# Notebook: an antibody Fv against an ANTAR domain-containing protein

## The target and its site

The target is an ANTAR domain-containing protein from an unclassified Streptomyces; the sequence shown may be only one part of it. ANTAR domains are best known as RNA-binding modules in bacterial regulators.

Target sequence: MDRSRSTAPARGEAPASPGGAGPARRIGELRREARRLQEALVSHAVVDQATGVIITLGALRPDEGLEVLRSVSRRTGRALADVARLIVEWPSRDRLPDDVGPALRAALEEAGGG

The binder is an antibody Fv with a heavy chain (HC) and a light chain (LC), each numbered sequentially from its first residue.

Starting binder sequence: VH: EVKLVESGGGLVKPGGSLKLSCAASGFNIVYFYLSWIRQTPEKRLEWVATIDPFNGEKYYPDSVKGRFTISKDNARNTLYLQMSSLRSGDTALYYCTRVRVLVPGRPVWGQGTTVTVSS VL: DVLMTQTPLSLPVSLGDQASISCRSSQSLLSSNGNNRLEWYLQKPGQSPKLLIYKASNRFSGVPDRFSGSGSGTDFTLKISRVEAEDLGVYYCFQSLNGQMTFGSGTKLEIK

Predicted complex (target, then binder):
């Protein structure tokens, strides 16, 4: 009946009883979800960057570039985002891993428009 | 505009050394096969060296292996050819070339730099 | 090393003639995915070489259809159905299989 007493400072929620663990558990869940969403956004950006490199390298259409990236992922067994990261880092490393370089060359040849 | 400009050619005595440079503009050399190809006075085209963009490996024909070294500086967007133990048969116009992986026959050629090996 | 033998070394023609140039390699140029790694270049006087044909038979962008390439494995042919003045120069075949690069010795296409 008396909800007005819970208007004591915003700290009035969730005592240490079983209900006291509810807000802390809820915050932990939201933080984990936020991290997953952030990781997904970073992965999309890296995939887009790698696709741009591939389009330029092969003079491809954008959809063809993404298919090359997917083909490299399939050929190497590496996750798409991991392949993308390797391609984005390629200029600073001066090379690709021994499985990725040949897979990229093969995938570009299959896309072979020109 | 995609462009390759060779430099460093000149007259050198047999047994001498020379380093050629190739400045690239309009593209990032890191992603491409880069090669040196020379044209002899008899108009023969001879491959001299290639550097592989995927693994950094360097390839040479037997005629120059052990005497010539291809290298690059990605930060300066520049390809090099270090030549040593030069012979009269190395006299040629030296071209720098770029080839895309997907379209290997779409080379970009510079104008060349002349190397003359003469006593 | 892969050797590339080109014949003839000189090919005198009249304008409008058909021209045929042969290239033979010491090893098969057929890659594991079924493509012949053979190209044809034309070098006009005072210019760098320009690509005409790649993968033995594919015309490069902007190359007139009077140019055609054929052959597979070790034997390849470039044909020009009707020679024009702009076609004069030196033709080279080229291979790049297995990290080696080899040009043919060249065929000079010139007016009789």
């Amino acid at each position: 009946m008396d909800r007005s007493r819970s208007t004591a400072p915003a700290r009035g929620e969730a005592p240490a009883s079983p209900g006291g663990a509810g807000p802390a558990r809820r915050i932990g869940e939201l933080r984990r979800e936020a991290r997953r969403l952030q990781e997904a956004l970073v992965s999309h950006a890296v995939v887009d960057q790698a696709t741009g490199v591939i389009i330029t390298l092969g003079a491809l259409r954008p959809d063809e570039g993404l298919e090359v990236l997917r083909s490299v992922s399939r050929r190497t067994g590496r996750a798409l985002a991991d392949v993308a990261r390797l391609i984005v880092e390629w200029p600073s490393r001066d090379r690709l891993p021994d499985d990725v370089g040949p897979a990229l060359r093969a995938a570009l040849e299959e896309a072979g428009g020109g | 505009e995609v462009k390759l400009v060779e430099s460093g050619g000149g007259l050198v005595k047999p047994g001498g050394s020379l380093k050629l440079s190739c400045a690239a503009s309009g593209f990032n050399i890191v992603y491409f096969y880069l090669s040196w190809i020379r044209q002899t006075p008899e108009k023969r085209l001879e491959w001299v060296a290639t550097i592989d963009p995927f693994n950094g490996e360097k390839y040479y024909p037997d005629s120059v292996k052990g005497r010539f070294t291809i290298s690059k500086d990605n930060a300066r967007n520049t390809l090099y050819l270090q030549m040593s133990s030069l012979r009269s048969g190395d006299t040629a116009l030296y071209y720098c070339t770029r080839v895309r992986v997907l379209v290997p026959g779409r080379p970009v050629w510079g104008q060349g730099t002349t190397v003359t090996v003469s006593s | 090393d892969v050797l590339m033998t080109q014949t003839p070394l000189s090919l005198p023609v009249s304008l409008g003639d058909q021209a045929s140039i042969s290239c033979r390699s010491s090893q098969s140029l057929l890659s594991s995915n079924g493509n012949n790694r053979l190209e044809w270049y034309l070098q006009k006087p005072g210019q760098s070489p320009k690509l005409l044909i790649y993968k033995a038979s594919n015309r490069f962008s902007g190359v007139p259809d009077r140019f055609s390439g054929s052959g597979s494995g070790t034997d390849f042919t470039l044909k020009i159905s009707r020679v024009e003045a702009e076609d004069l120069g030196v033709y080279y075949c080229f291979q790049s299989l297995n990290g080696q690069m080899t040009f043919g010795s060249g065929t000079k296409l010139e007016i009789k």

Every structure and every verdict on binding here is computed from a modelled interface, and none is measured.

The site combines helices and loops. Target Val53, Trp90 and Pro91 form a greasy patch, Arg105 brings positive charge, and Glu109 brings negative charge. In the starting model, HC Val30 and HC Tyr31 cover the patch, HC Phe54 lies against Trp90, Gly101, Leu104 and Arg105, and HC Asp52 forms a salt bridge with Arg105. HC Leu102 rests on Leu108 and Glu109. This start is the first parent sequence; each variant is compared with the parent sequence of its moment.

## HC Tyr31 and the Trp90–Pro91 patch

The first variant is HC Tyr31→Leu/Arg100→Lys. Tyr31, in CDR-H1, packs against target Val53, Trp90 and Pro91, while the Arg100 side chain in CDR-H3 hydrogen-bonds to the backbone of Thr56. The variant is inferior by the computed score, and the parent sequence stays. Leu31 keeps only Trp90, and Lys100 holds nothing steadily. LC Arg37 picks up Gly114, which does not make up the difference. Leucine's smaller, non-aromatic surface probably covers the patch less well, though the two mutations cannot be separated.

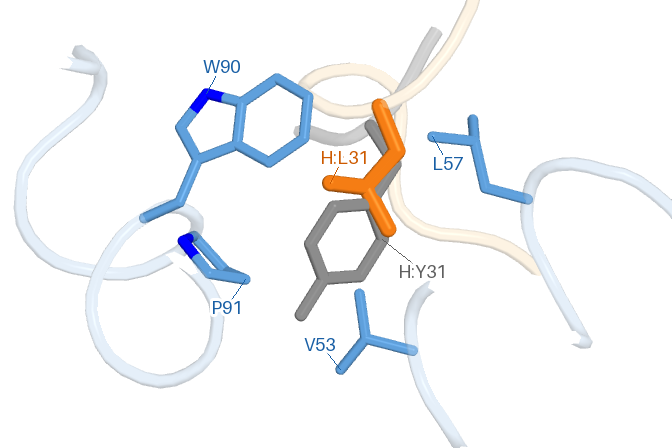
HC Tyr31→Leu near target Val53, Leu57, Trp90 and Pro91, with the old side chain in gray, the new one in orange and the target's residues in blue. Dashes in these pictures mark polar contacts in a single prediction; the text goes by what most predictions agree on, which may be fewer bonds.

Next comes HC Tyr31→Asp/Tyr33→Ser. Tyr31 covers the same patch, and Tyr33 hydrogen-bonds to Arg105. The predicted effect is strongly negative, and the parent sequence is kept. The model gives no reliable placement for this pair, so new contacts cannot be read. A small, charged aspartate is likely a poor replacement for an aromatic ring on a greasy patch.

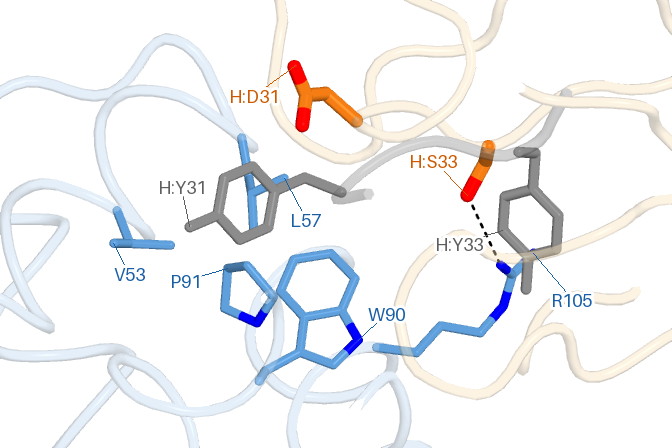
HC Tyr31→Asp and Tyr33→Ser near target Val53, Leu57, Trp90, Pro91 and Arg105.

The third variant is HC Tyr31→Arg/Leu102→Thr/Val103→Pro. Leu102 packs on Leu108 and Glu109, whereas Val103 has no steady contact. Computed binding goes down, and the parent sequence is unchanged. Yet Arg31 still packs on Val53, Trp90 and Pro91, and its side chain adds a hydrogen bond to the backbone of Ile87. Thr102 keeps Glu109 but loses Leu108, and Pro103 gains nothing. The contacts do not settle which mutation costs binding; proline's stiffening of the loop is one possibility.

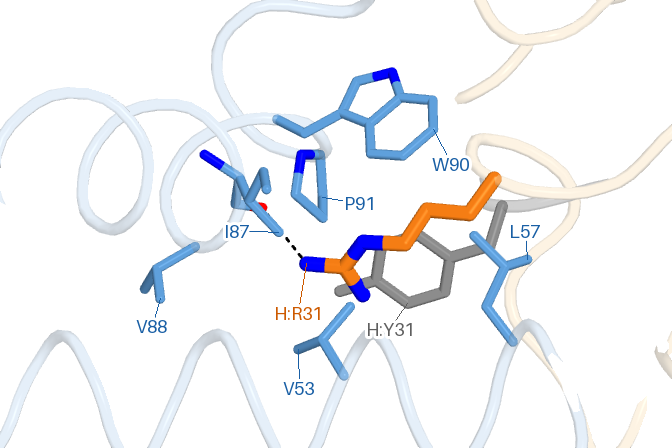
HC Tyr31→Arg near target Val53, Leu57, Ile87, Val88, Trp90 and Pro91.

## HC Asp52 and the tip of CDR-H3

HC Asp52→Leu/Leu102→Met touches two places at once: the salt bridge from Asp52 to Arg105, and the packing of Leu102 on Leu108 and Glu109. This variant is predicted to be severely deleterious, so the parent sequence remains. No trustworthy pose emerges. Leucine cannot pair with the charge of Arg105, which is a plausible cause, but the methionine is not cleared.

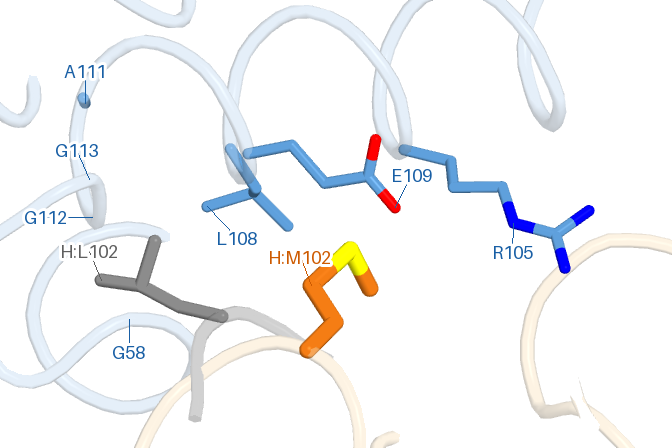
HC Leu102→Met near target Gly58, Arg105, Leu108, Glu109, Ala111, Gly112 and Gly113.

The following variant, HC Leu102→Thr with LC Arg37→Tyr, joins the tip of CDR-H3 to CDR-L1. Leu102 has its packing as before, and LC Arg37 only grazes Glu109. The variant is superior by the computed score and becomes the new parent sequence. The local contacts look thinner, however: Thr102 lightly meets Arg105 and Glu109, and LC Tyr37 has no steady partner. Elsewhere HC Lys72 forms a salt bridge with Asp94. The direct contacts do not explain the gain, and neither mutation can claim it.

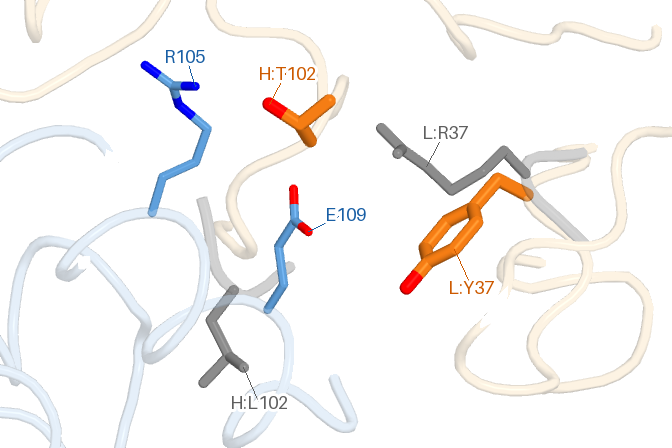
HC Leu102→Thr and LC Arg37→Tyr near target Arg105 and Glu109, with the old binder laid onto the new pose.

## The edge of CDR-H1 and the far side of CDR-H3

HC Val30→Ala is a single mutation. Val30 packs on Trp90 and Pro91 beside Tyr31. It is predicted to be neutral, and the parent sequence keeps its valine. Ala30 still reaches Pro91 but gives up Trp90. The small loss of greasy surface appears tolerable here.

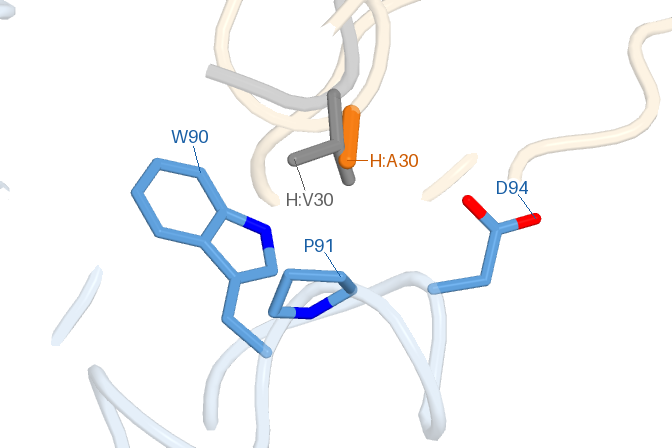
HC Val30→Ala near target Trp90, Pro91 and Asp94.

HC Tyr31→Arg/Pro104→Arg returns arginine to position 31 and adds another in CDR-H3, where Pro104 packs on Leu108. The predicted effect is positive, and the pair is carried forward as the new parent sequence. Arg31 keeps its packing on Val53, Trp90 and Pro91, and its side chain hydrogen-bonds to the backbones of Ile87 and Val88. Arg104 forms a salt bridge with Glu64 and a hydrogen bond to the backbone of Ala111, despite lying near the like-charged Arg61. The pose also shifts: HC Asn28 reaches Pro91, Val30 reaches Asp94 and Phe54 reaches Leu57, while the Tyr33 bond to Arg105 and the backbone bonds of Pro53 and Phe54 disappear. The new polar contacts likely outweigh these losses, but the shares of the two arginines are unknown.

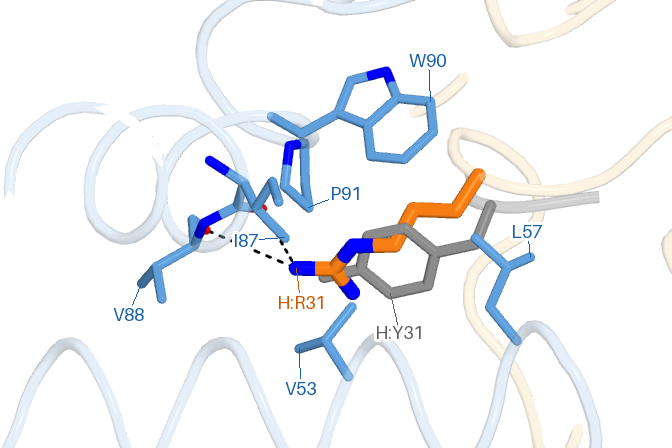
HC Tyr31→Arg near target Val53, Leu57, Ile87, Val88, Trp90 and Pro91.

HC Val101→Glu stands alone, so its effect is isolated. Val101 sits in CDR-H3 against Leu57 and Leu108. The mutation is predicted to be very harmful, and the parent sequence stands. Glu101 holds Leu57 but loses Leu108. Backbone bonds from Pro53 to Trp90 and from Phe54 to Leu96 return, without rescuing the variant. A negative charge probably suits this oily spot badly.

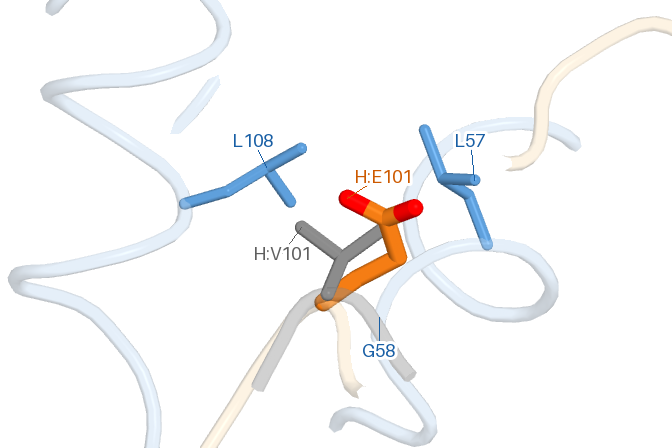
HC Val101→Glu near target Leu57, Gly58 and Leu108.

## Aromatic and charged side chains across CDR-H1 and CDR-H2

HC Arg31→Phe/Phe32→Trp/Phe54→Leu changes several large side chains together. Arg31 has its packing and backbone-directed hydrogen bonds, Phe32 packs on Leu57, and Phe54 spans Leu57, Trp90, Gly101, Leu104, Arg105 and Leu108. Computed binding goes down sharply, and the parent sequence is retained. Phe31 still covers the patch but loses the hydrogen bonds, Trp32 only skims Thr56 and Leu57, and Leu54 covers less, dropping Leu57, Leu104 and Leu108. Several polar contacts appear nearby, including Tyr33 to Arg105, yet they do not compensate. The reduced reach of leucine at 54 is a likely contributor, not a proven one.

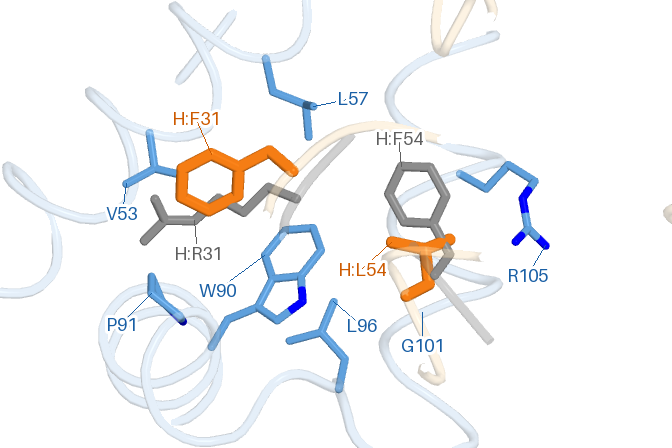
HC Arg31→Phe and Phe54→Leu near target Val53, Leu57, Trp90, Pro91, Leu96, Gly101 and Arg105.

HC Arg31→Tyr/Val103→Tyr restores the original tyrosine and enlarges Val103, which lightly meets Gly112. This variant is inferior by the computed score; the parent sequence holds. Tyr31 packs on the same patch residues without the hydrogen bonds to Ile87 and Val88, and Tyr103 meets Gly112 no more firmly than valine. Losing the polar part of Arg31's contact probably matters, although Tyr103 may share the blame.

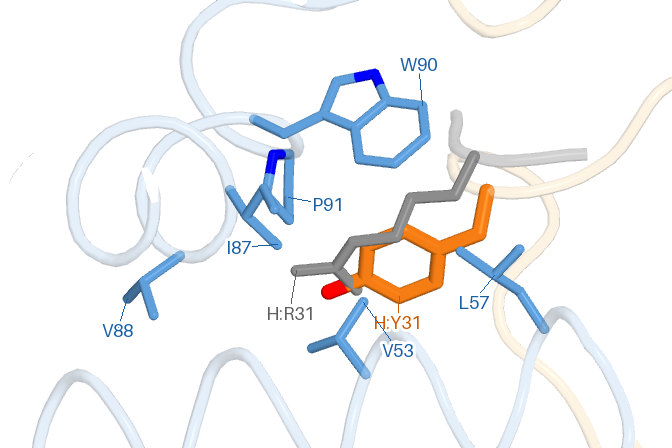
HC Arg31→Tyr near target Val53, Leu57, Ile87, Val88, Trp90 and Pro91.

HC Pro53→Lys/Phe54→Met alters neighbours in CDR-H2: Pro53 brushes Trp90, and Phe54 has the broad packing just described. The pair is predicted to be strongly deleterious, and the parent sequence does not change. The new arrangement is not modelled reliably. Methionine lacks phenylalanine's aromatic ring, a reasonable suspect, but Lys53 could be equally at fault.

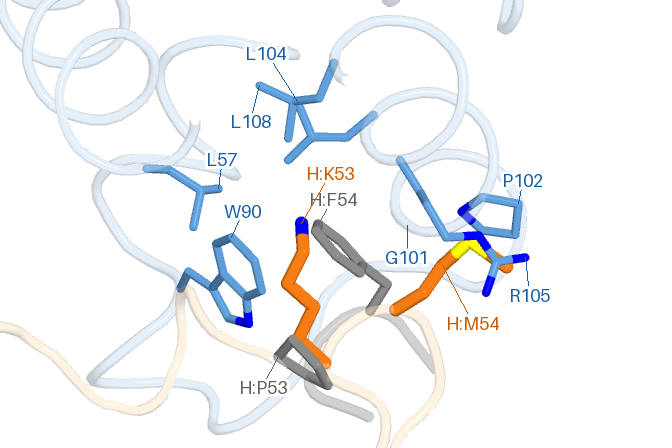
HC Phe54→Met and Pro53→Lys near target Leu57, Trp90, Gly101, Pro102, Leu104, Arg105 and Leu108, with the variant laid onto the earlier design's pose.

HC Asp52→Glu/Val103→Ile keeps the charge at 52 while lengthening the side chain, and enlarges the light contact at 103. By the computed score the variant is far inferior, and the parent sequence continues. Glu52 loses the salt bridge to Arg105, whereas Ile103 packs on Gly112. The longer acid seems to fit less well than aspartate, so charge alone may not be enough, though Ile103 is not excluded as a cause.

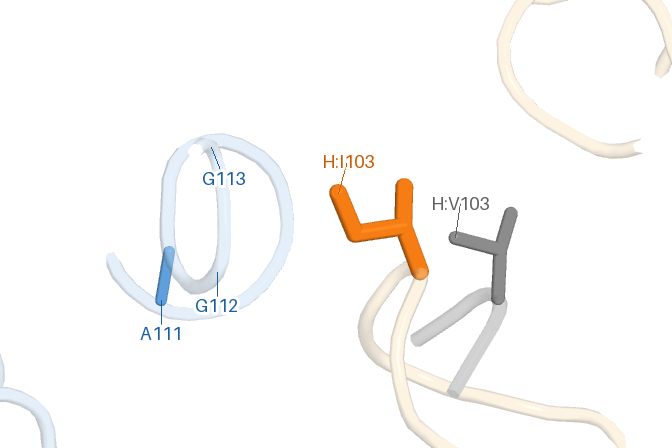
HC Val103→Ile near target Ala111, Gly112 and Gly113.

## CDR-H1 in the shifted pose, and its neighbours

HC Val30→Ala is tried again, now beside Arg31 and Arg104. Val30 packs on Trp90, Pro91 and Asp94. This time the mutation is predicted to be beneficial, and alanine enters the parent sequence. Ala30 retains only Pro91, but the backbone of Pro53 bonds to Trp90, and Phe54 regains its backbone bond and packing with Leu96. Phe54 gives up Leu57 and Leu108 in exchange. The smaller side chain may let CDR-H2 settle differently; the same swap was neutral in the earlier background, so its value depends on context.

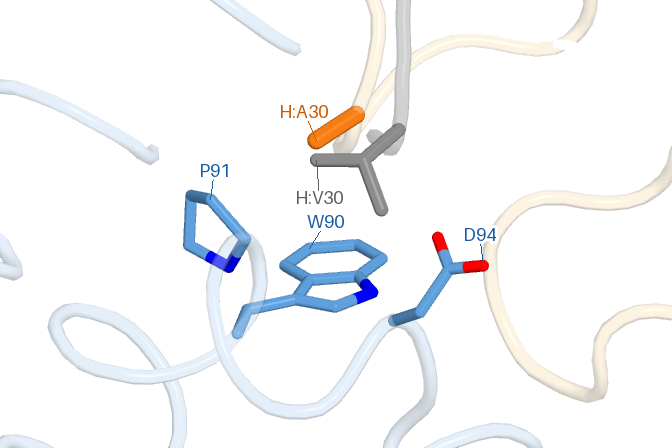
HC Val30→Ala near target Trp90, Pro91 and Asp94.

HC Arg31→Gly/Phe54→Leu removes one side chain and shrinks another. Arg31 holds the patch and the backbones of Ile87 and Val88; Phe54 packs on Trp90, Leu96, Gly101, Leu104 and Arg105. Computed binding falls steeply, leaving the parent sequence in place. The model does not settle on a dependable pose. Glycine offers no side chain to cover the patch, a likely part of the loss.

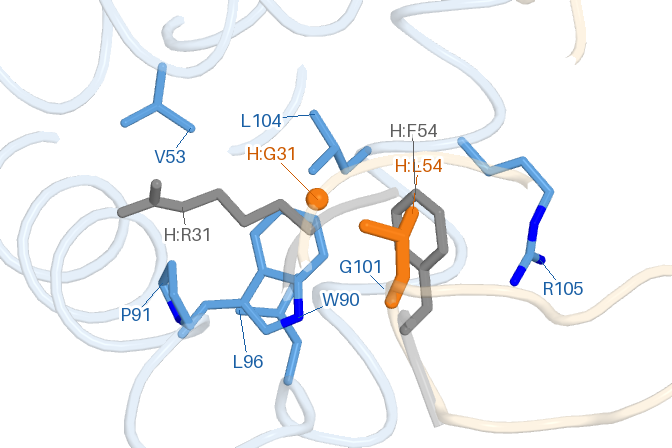
HC Phe54→Leu and Arg31→Gly near target Val53, Trp90, Pro91, Leu96, Gly101, Leu104 and Arg105.

HC Arg31→Tyr/Tyr33→Gln/Asp52→Ser tests three positions. Arg31 has its usual contacts, Tyr33 only lightly meets Arg105, and Asp52 forms the salt bridge there. The variant is predicted to be harmful, and the parent sequence persists. Tyr31 packs but loses its hydrogen bonds, Gln33 stays at the margin, and Ser52 merely grazes Arg105. Uncharged serine cannot replace the salt bridge, which probably contributes.

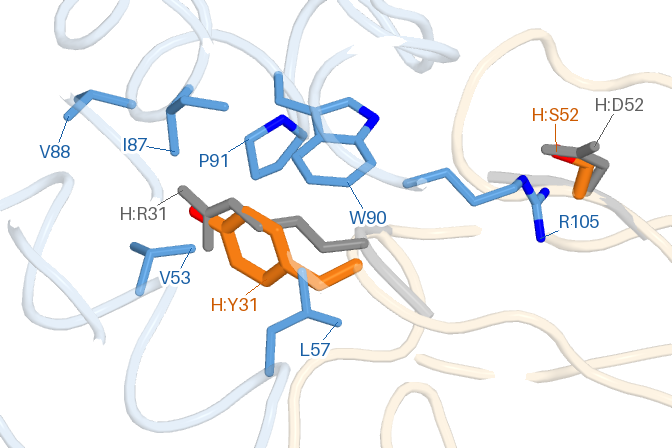
HC Arg31→Tyr and Asp52→Ser near target Val53, Leu57, Ile87, Val88, Trp90, Pro91 and Arg105.

HC Tyr33→Pro/Val101→Leu with LC Asn33→Lys spans both chains. Tyr33 is marginal against Arg105, Val101 packs on Leu57 and Leu108, and LC Asn33 lightly touches Glu109. The combination is superior by the computed score and becomes the parent sequence. Pro33 remains marginal, Leu101 keeps both leucines, and LC Lys33 gains a salt bridge with Glu110. Phe54 regains Leu108, while the HC Asn74 bond to the backbone of Pro91 is lost. The new charge pair is a plausible source of the gain, but no variant isolates it.

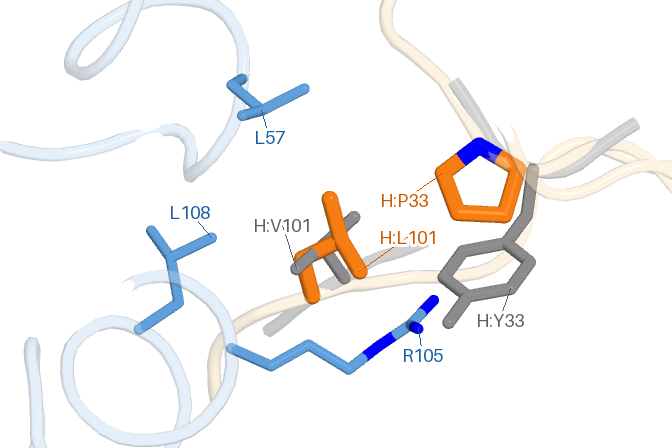
HC Val101→Leu and Tyr33→Pro near target Leu57, Arg105 and Leu108.

## The final interface

That last variant is the overall best, and its predicted binding is far better than the start's. It carries HC Val30→Ala/Tyr31→Arg/Tyr33→Pro/Val101→Leu/Leu102→Thr/Pro104→Arg and LC Asn33→Lys/Arg37→Tyr.

Final binder sequence: VH: EVKLVESGGGLVKPGGSLKLSCAASGFNIARFPLSWIRQTPEKRLEWVATIDPFNGEKYYPDSVKGRFTISKDNARNTLYLQMSSLRSGDTALYYCTRVRLTVRGRPVWGQGTTVTVSS VL: DVLMTQTPLSLPVSLGDQASISCRSSQSLLSSKGNNYLEWYLQKPGQSPKLLIYKASNRFSGVPDRFSGSGSGTDFTLKISRVEAEDLGVYYCFQSLNGQMTFGSGTKLEIK

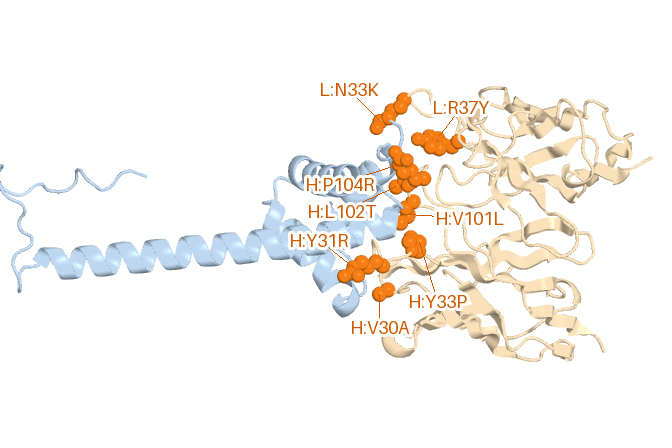
The whole final complex, with the target in pale blue, the binder in pale orange and the side chains that differ from the start as orange spheres.

## What this target wants from a binder

The predictions favor a side chain at HC 31 that both covers Val53, Trp90 and Pro91 and offers polar groups to the backbones of Ile87 and Val88. Arginine does both, though it also appears in one losing combination, and every change at 31 comes with others. A small residue at HC 30 is at least tolerated, and helps in the later background.

At HC 52, aspartate is the safest choice: leucine, glutamate and serine all occur in losing variants, always with partners. HC 54 favors phenylalanine, since leucine and methionine appear only in strongly losing combinations. HC 101 should stay greasy; glutamate fails there on its own, while leucine is compatible with a gain.

Charge seems useful toward the edges, with HC Arg104 facing Glu64 and LC Lys33 facing Glu110. LC Tyr37 also hydrogen-bonds to Glu109 in the final model. Threonine at HC 102 is acceptable in the right company, and valine at HC 103 is best left alone, as proline, tyrosine and isoleucine bring no demonstrated benefit. The main things to avoid are negative charge against Leu57 and Leu108, a bare or acidic HC 31, and loss of the acid facing Arg105.